# Fitting a minibinder to an Rrf2 family regulator

The target is an Rrf2 family transcriptional regulator from Alphaproteobacteria, possibly just one domain of the full protein. The site combines a helical surface with a neighboring glycine-rich loop between two strands.

Target sequence: MRLTTYSDYALRMLMYLALKEDRLATIAEIAASYDISSNHLMKVAHQLGVAGYVETVRGRGGGLRLAKQPETIRLADVVRYTEPDMAIASCFQPLDVPCAIGSCCVLRSALAKARDAFMNVLEGYTLTDLVRPRARLAGLLGIPDAA

Starting minibinder, 94 residues: GTIAEIYMDKAEEVGEELEEAEEEDYEELVSEYLDLIEEALRHVETEEELAMVDNMYWWLKYFMMLKGVDDEEQLEKAEYLHEMIEETKERLAQ

Here is the predicted structure of the unmutated complex.
Amino acid sequence: MRLTTYSDYALRMLMYLALKEDRLATIAEIAASYDISSNHLMKVAHQLGVAGYVETVRGRGGGLRLAKQPETIRLADVVRYTEPDMAIASCFQPLDVPCAIGSCCVLRSALAKARDAFMNVLEGYTLTDLVRPRARLAGLLGIPDAA
Amino acid sequence: GTIAEIYMDKAEEVGEELEEAEEEDYEELVSEYLDLIEEALRHVETEEELAMVDNMYWWLKYFMMLKGVDDEEQLEKAEYLHEMIEETKERLAQ
């Protein structure tokens, strides 16, 4: 199982914004820190804005910031938002038998359990947890400390 | 500062108008904003000024996506400006 590029970029953006705390971050600075396309990040920012995770501020000194406290942003909820078809994808694994008997397939049942276990692990994390080594992560991303 | 900042100031005024505008005014105001960003970009002299114009450009792209502004001419103009920003970035880095 592999998360999409969208999920990867969404989580990276949220972690970056959490490290910035109350400071605004520009699309350009996030793109530079991760070496990621600005076009992709803008699309991700829009989707996260629709979901209520991110907000924008207009102008020369504008940018992005979290719209929610990082301790209230659950990793599992973000992944569910960015991966709406995950449950369906695990149900479509091919077998050497016709689709008519797929509902009784042990392989499909096993893969569904694996997907559920994956999501259960993610339930244990918030955005605060993901940025716990704050000083080291900020250093790797080139984010100055607030003080 | 100078000429690029004047055009950026004008674009910020249009941006304020866009935030309060009705859908019927989007095409005119988005076109005006894009034209002002283009003029600002032509007069950018420093990496700092370019970063400001770039930030204002991405806000408009966000606005266009949020409000469903998908007119082909405006989308083509936005792509043109993105290319101009990248070219200017390369020029100023030399």

The target's loop runs from Arg58 to Gly62, offering Arg58 and Arg60 for salt bridges and its backbone for hydrogen bonds. Its helices present Ile27, Met42, Lys43 and His46. The binder's first helix faces the loop, while its third helix spans both regions.

Every structure and binding outcome here comes from computation, with no experimental measurement behind it. Each mutant is made from, and compared with, the best design so far, called the parent sequence.

## 1. Threonine 88 to valine

Changing threonine 88 to valine is predicted to be binding-neutral. The substitution exchanges a hydroxyl for a methyl group in the binder's fourth helix. Neither residue makes lasting contact with the target, which probably explains the indifference. Thr88 stays.

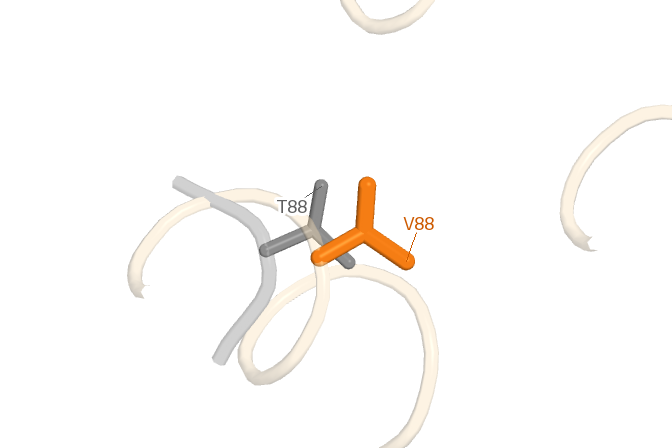
Threonine 88 to valine, old side chain in gray and new in orange, with no target residue (blue in other close-ups) near enough to draw. Here and below, any dashes link polar atoms that lie close in one sampled model; some don't hold up in repeat predictions, and the text doesn't count them.

## 2. Asparagine 55 to serine, tryptophan 59 to glutamine, methionine 65 to tryptophan

Per the model, changing asparagine 55 to serine, tryptophan 59 to glutamine and methionine 65 to tryptophan probably lowers affinity sharply. In the parent's third helix, Asn55 hydrogen-bonds to the target's loop backbone, Trp59 rests against target Arg58, and Met65 lies across target Met42, Lys43 and His46. The mutant cannot be placed reliably on the target, and no substitution can be blamed individually. All are dropped.

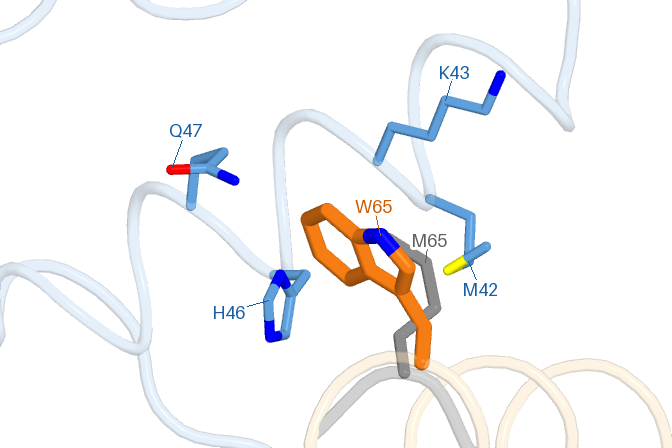
Methionine 65 to tryptophan, laid onto the parent's pose beside target Met42, Lys43, His46 and Gln47.

## 3. Leucine 66 to alanine

With leucine 66 changed to alanine, the modelled interaction is reinforced. Leu66, in the third helix, leans on the target's His46, whereas alanine only grazes it. Reduced contact does not itself explain a gain, though the larger side chain may have been crowding the histidine. Ala66 joins the parent sequence.

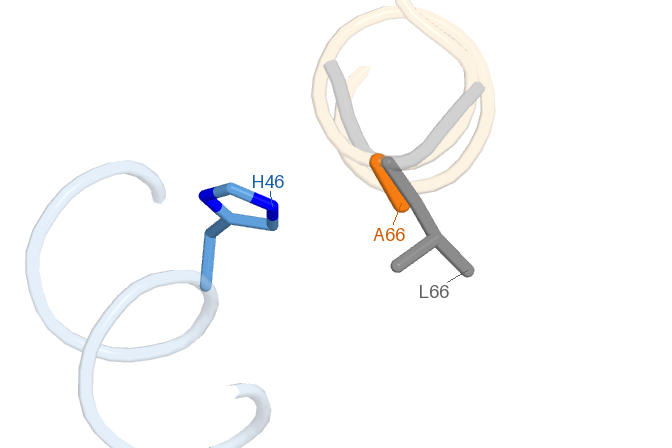
Leucine 66 to alanine, next to target His46.

## 4. Glycine 15 to tryptophan

Changing glycine 15 to tryptophan is a large predicted loss for binding. Gly15 sits in the first helix, just brushing the target's Arg58, and with tryptophan there no dependable binding arrangement emerges. A plausible reading is that having no side chain lets the target's loop approach, and a bulky indole blocks it. Gly15 remains.

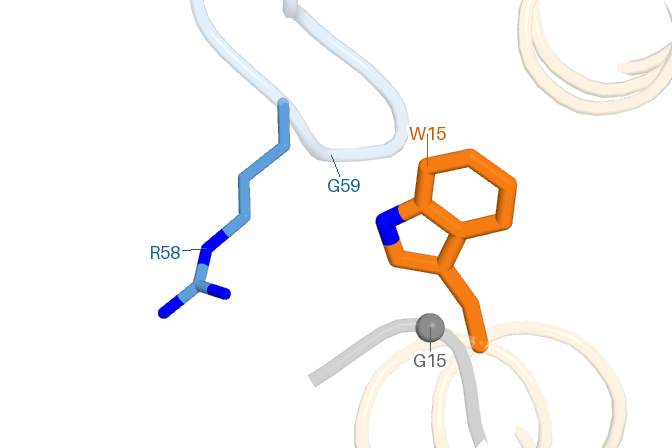
Glycine 15 to tryptophan, with target Arg58 and Gly59.

## 5. Asparagine 55 to histidine

The model suggests that changing asparagine 55 to histidine greatly lowers affinity. Asn55 touches target Thr26 and hydrogen-bonds to the backbone of Gly59, Arg60 and Gly62. Histidine keeps the Thr26 contact but bonds to the backbone of Val57, Gly59 and Gly63. The binder shifts, and its Tyr62 loses contact with target Ala45. The compact amide seems to fit this loop in a way the ring cannot, and Asn55 is retained.

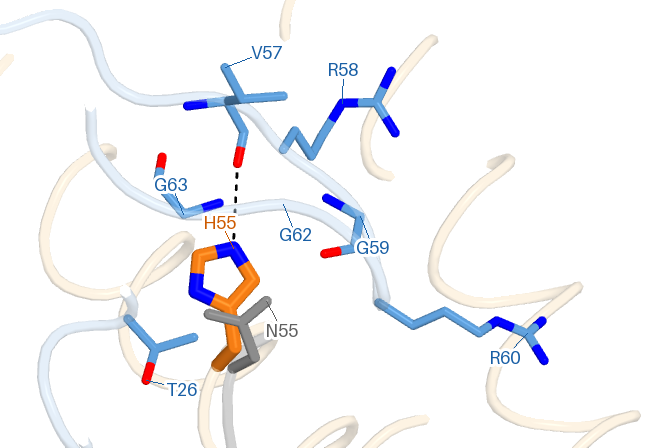
Asparagine 55 to histidine, among target Thr26, Val57, Gly59, Arg60, Gly62 and Gly63.

## 6. Glycine 15 to isoleucine

Due to the change of glycine 15 to isoleucine, the predicted interaction is undermined. Isoleucine makes fuller contact with target Arg58, but the backbone hydrogen bond from the binder's Glu12 to that arginine disappears. The branched side chain probably props helix and loop apart, so the added contact comes at a net cost. The parent keeps glycine.

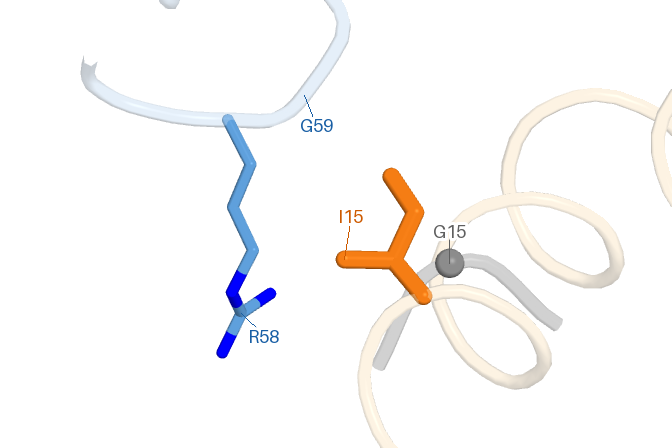
Glycine 15 to isoleucine, beside target Arg58 and Gly59.

## 7. Tryptophan 58 to glutamate

Changing the binder's tryptophan 58 to glutamate is a computed loss for binding. From the third helix, Trp58 covers target Ile27, Ser38, Asn39 and Met42. Glutamate instead touches Thr26 and Ile27 and hydrogen-bonds to the backbone of Ile27 and Ala28. Meanwhile, binder Asn55 loses its bonds to target Gly59 and Gly62, and binder Lys61 leaves Met42. The new bonds apparently do not repay those losses, and the mutant is set aside.

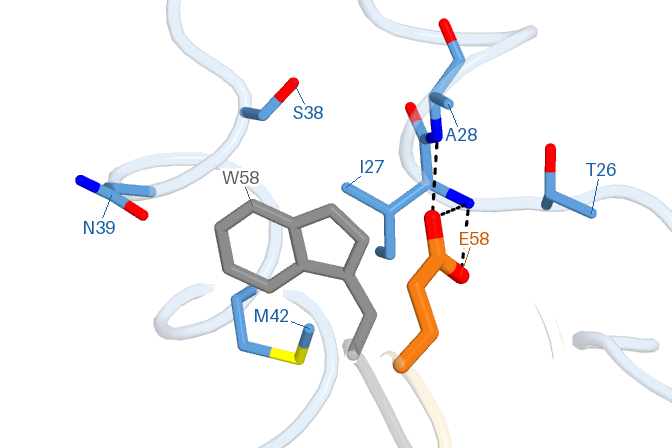
Tryptophan 58 to glutamate, with target Thr26, Ile27, Ala28, Ser38, Asn39 and Met42.

## 8. Tyrosine 62 to isoleucine

Per the model, changing tyrosine 62 to isoleucine probably boosts affinity for the target. Tyr62, in the third helix, contacts target Ala45, His46 and Thr56. Isoleucine keeps His46 and Thr56 while trading Ala45 for Met42. A compact aliphatic group may nestle against the nonpolar methionine better than a long, flat phenol does. Ile62 is carried forward.

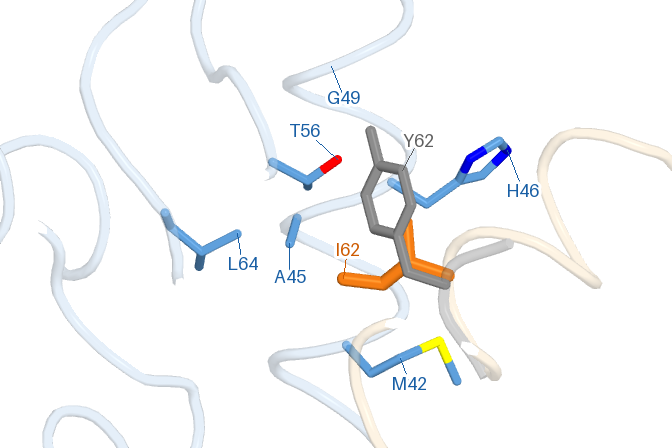
Tyrosine 62 to isoleucine, near target Met42, Ala45, His46 and Thr56.

## 9. Glutamate 17 to lysine, glutamate 22 to glycine, tryptophan 58 to histidine

With glutamate 17 changed to lysine, glutamate 22 to glycine and tryptophan 58 to histidine, the modelled interaction is strengthened. Binder positions 17, in the first helix, and 22, in a loop, have no persistent target contact before or after. His58 preserves tryptophan's contacts with target Ile27 and Met42 but gives up Ser38 and Asn39. A smaller ring appears sufficient, although the gain cannot be assigned to it alone. All three enter the parent sequence.

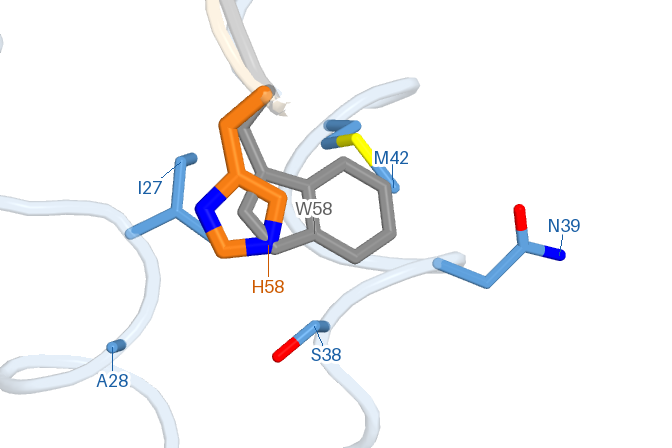
Tryptophan 58 to histidine, with target Ile27, Ala28, Ser38, Asn39 and Met42.

## 10. Methionine 56 to leucine

Changing methionine 56 to leucine is expected to be binding-neutral. Met56, in the third helix, lies against target Arg60, and leucine holds that contact while also reaching Gly59. Either hydrophobic side chain seems able to support the arginine's hydrocarbon stem. Met56 stays.

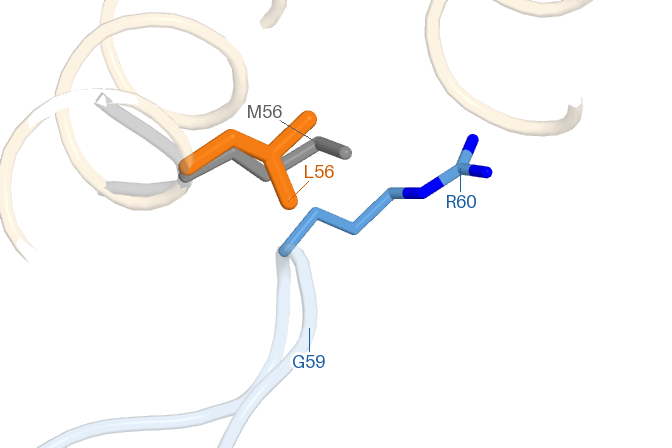
Methionine 56 to leucine, beside target Gly59 and Arg60.

## 11. Methionine 65 to tyrosine

According to the model, changing methionine 65 to tyrosine probably causes a steep fall in affinity. Met65 reaches target Met42, Lys43 and His46, but tyrosine misses Met42. Closer contacts elsewhere, from binder Glu16 to target Arg58 and binder Ala66 to target His46, do not compensate. Flexible methionine likely follows this helical surface better than a rigid ring, and it is kept.

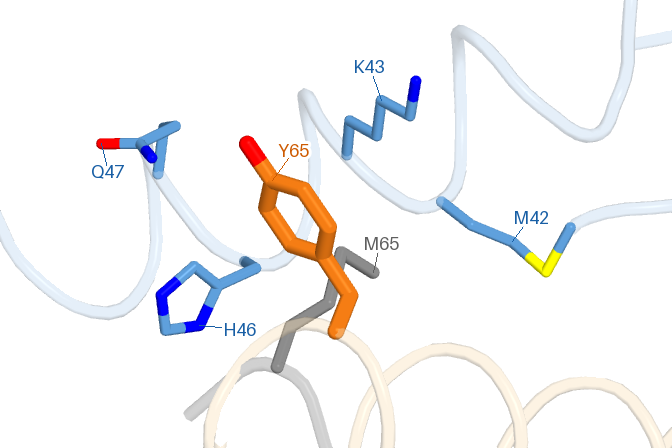
Methionine 65 to tyrosine, with target Met42, Lys43, His46 and Gln47.

## 12. Glycine 15 to glutamine, lysine 61 to alanine, glutamate 90 to alanine

Due to the changes of glycine 15 to glutamine, lysine 61 to alanine and glutamate 90 to alanine, the predicted interaction is severely undermined. Gln15 meets target Arg58 and bonds to the Gly59 backbone, and binder Glu16 gains a salt bridge to Arg58. However, binder Glu12 again loses its backbone bond to that arginine. In the third helix, Ala61 scarcely reaches target Met42, where lysine rested, while position 90 stays off the interface. Crowding at the loop and lost packing could both contribute. None is kept.

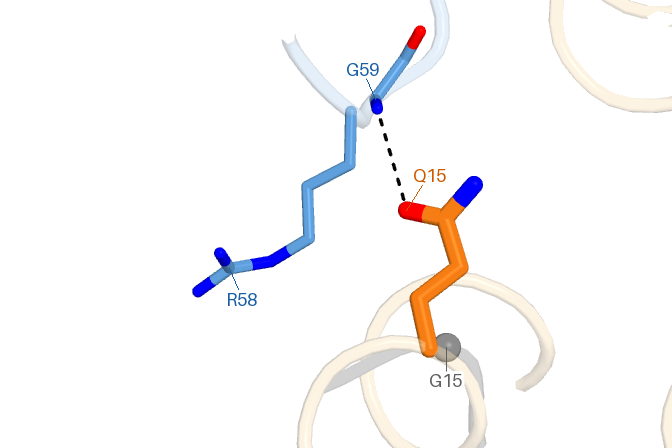
Glycine 15 to glutamine, next to target Arg58 and Gly59.

## 13. Glutamate 12 to aspartate, glutamate 16 to aspartate, histidine 58 to tryptophan

Changing glutamate 12 to aspartate, glutamate 16 to aspartate and histidine 58 to tryptophan is a predicted loss for binding. Both first-helix aspartates gain salt bridges to target Arg58, and tryptophan recovers target Ser38 and Asn39. Asp12 still pairs with target Arg60, but lacks glutamate's hydrogen bond to that residue's backbone and its contact with Gly59. Reach may matter more than extra charge pairs, though this mutant cannot separate the effects. The parent stands.

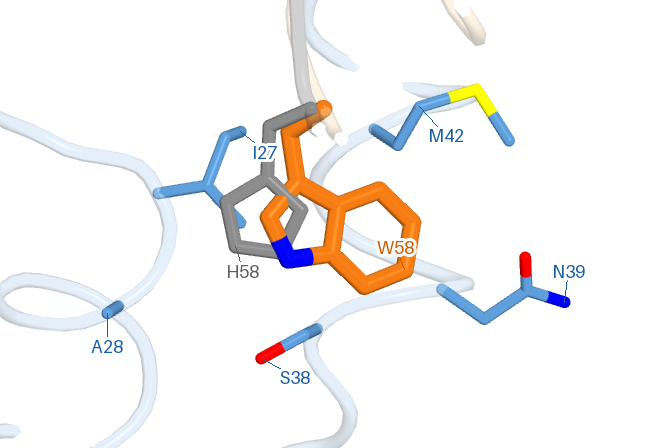
Histidine 58 to tryptophan, among target Ile27, Ala28, Ser38, Asn39 and Met42.

## 14. Glutamate 12 to isoleucine

Per the model, changing glutamate 12 to isoleucine probably lowers affinity drastically. Glu12 ties the first helix to the target's loop through hydrogen bonds with Arg58 and Arg60 and a salt bridge to Arg60. Isoleucine's side chain offers neither charge nor hydrogen bonding. The binder adopts a different orientation, with Ile12 against target Asn39 and Met42, suggesting that glutamate helps set how the proteins meet. Glu12 remains.

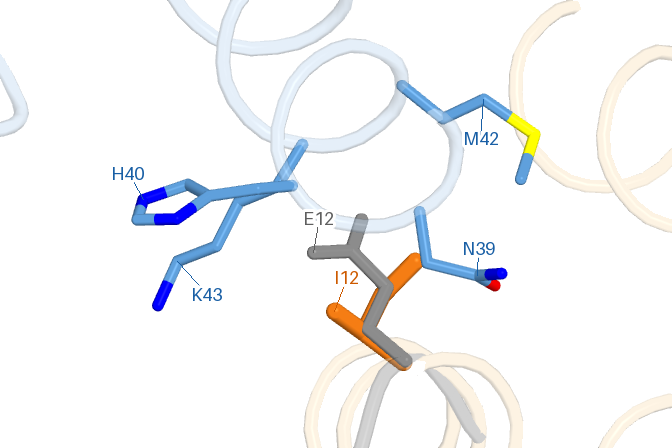
Glutamate 12 to isoleucine, with the parent laid onto the new pose near target Asn39, His40, Met42 and Lys43.

## 15. Glutamate 12 to glutamine, isoleucine 62 to leucine, methionine 65 to alanine

With glutamate 12 changed to glutamine, isoleucine 62 to leucine and methionine 65 to alanine, the computed interaction is greatly weakened. Neutral Gln12 keeps only the backbone bond to target Arg58. Leu62 trades target Thr56 for Ala45, and Ala65 retains target His46 but loses Met42 and Lys43. Both halves of the interface give up contacts, so the damage may be shared. The mutant is discarded.

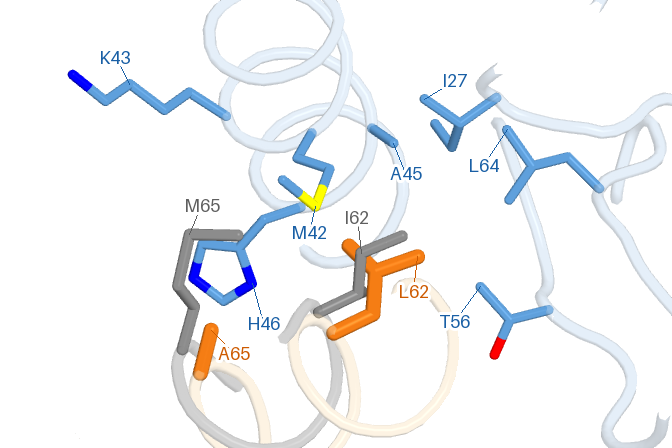
Isoleucine 62 to leucine and methionine 65 to alanine, near target Met42, Lys43, Ala45, His46 and Thr56.

## 16. Isoleucine 6 to arginine

Changing isoleucine 6 to arginine is binding-neutral in the prediction. Although it sits in the first helix, neither side chain engages the target consistently, so the added charge presumably has little to act on. Ile6 stays.

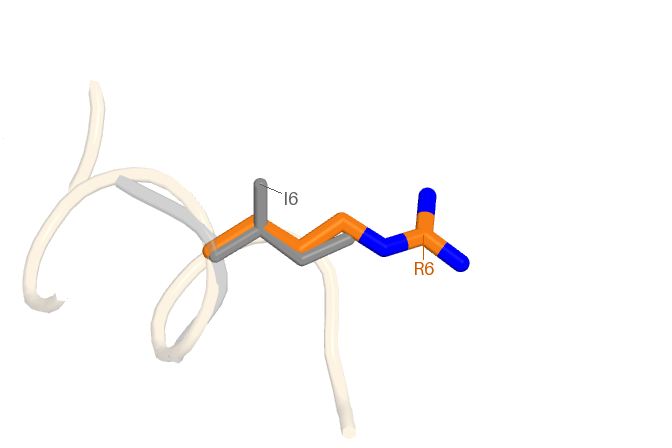
Isoleucine 6 to arginine, with no target residue close enough to show.

## 17. Glycine 15 to tyrosine, aspartate 54 to leucine, alanine 66 to arginine

The model indicates that changing glycine 15 to tyrosine, aspartate 54 to leucine and alanine 66 to arginine probably lowers affinity by a wide margin. Tyr15 presses against target Arg58 and Gly59, Arg66 settles against target His46, and position 54 still only skims target Ala28. Binder Glu12 loses its hydrogen bonds to Arg58 and Arg60 and its contact with Gly59. This resembles the earlier apparent crowding at position 15, but the other substitutions may contribute. None is adopted.

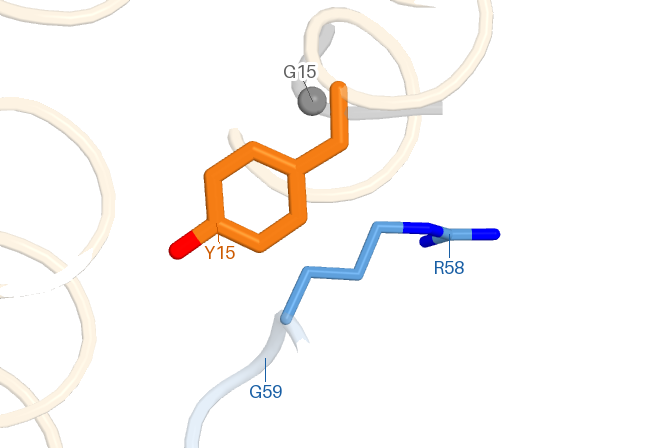
Glycine 15 to tyrosine, beside target Arg58 and Gly59.

## The final design

The best design is mutant 9. It carries glutamate 17 to lysine, glutamate 22 to glycine, tryptophan 58 to histidine, tyrosine 62 to isoleucine and leucine 66 to alanine. Its predicted binding is far better than the starting design's, and its interface is modelled with confidence.

Final sequence: GTIAEIYMDKAEEVGEKLEEAGEEDYEELVSEYLDLIEEALRHVETEEELAMVDNMYHWLKIFMMAKGVDDEEQLEKAEYLHEMIEETKERLAQ

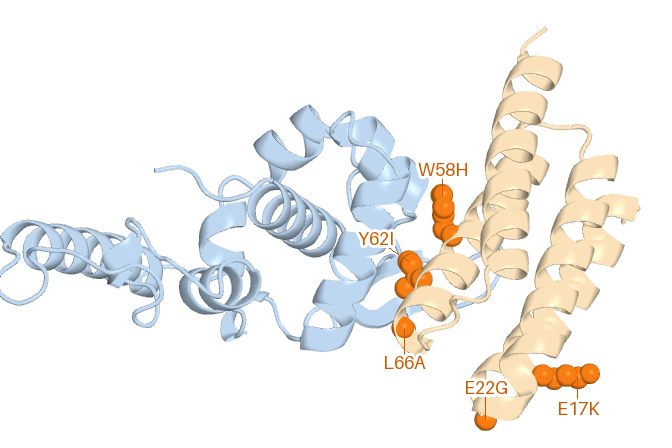
The final complex, with the target pale blue, the binder pale orange and side chains that differ from the start as orange spheres.

## What this target wants from a binder

At the target's loop, the predictions favor precisely placed polar groups: binder Glu12, with the charge and reach to engage both the side chain and backbone of Arg60, and binder Asn55, whose small amide bonds to the loop backbone. They also favor glycine at position 15, since every mutant with a side chain there fares worse.

Around these, binder Asp9 and Glu19 pair with the target's arginines, while Met8, Met52, Met56 and Trp59 supply nonpolar surface. Of this group, only position 56 is varied alone, and leucine serves about equally well.

Against the target's Ile27, Met42 and His46, the predictions favor modest size: a ring at binder position 58 (histidine in the best design), isoleucine at 62, flexible methionine at 65 and alanine at 66, with Lys61 also resting on Met42. They disfavor glutamate at 58, tyrosine at 65, and new contacts that come at the expense of the hydrogen bonds from Glu12 and Asn55 to the target's loop.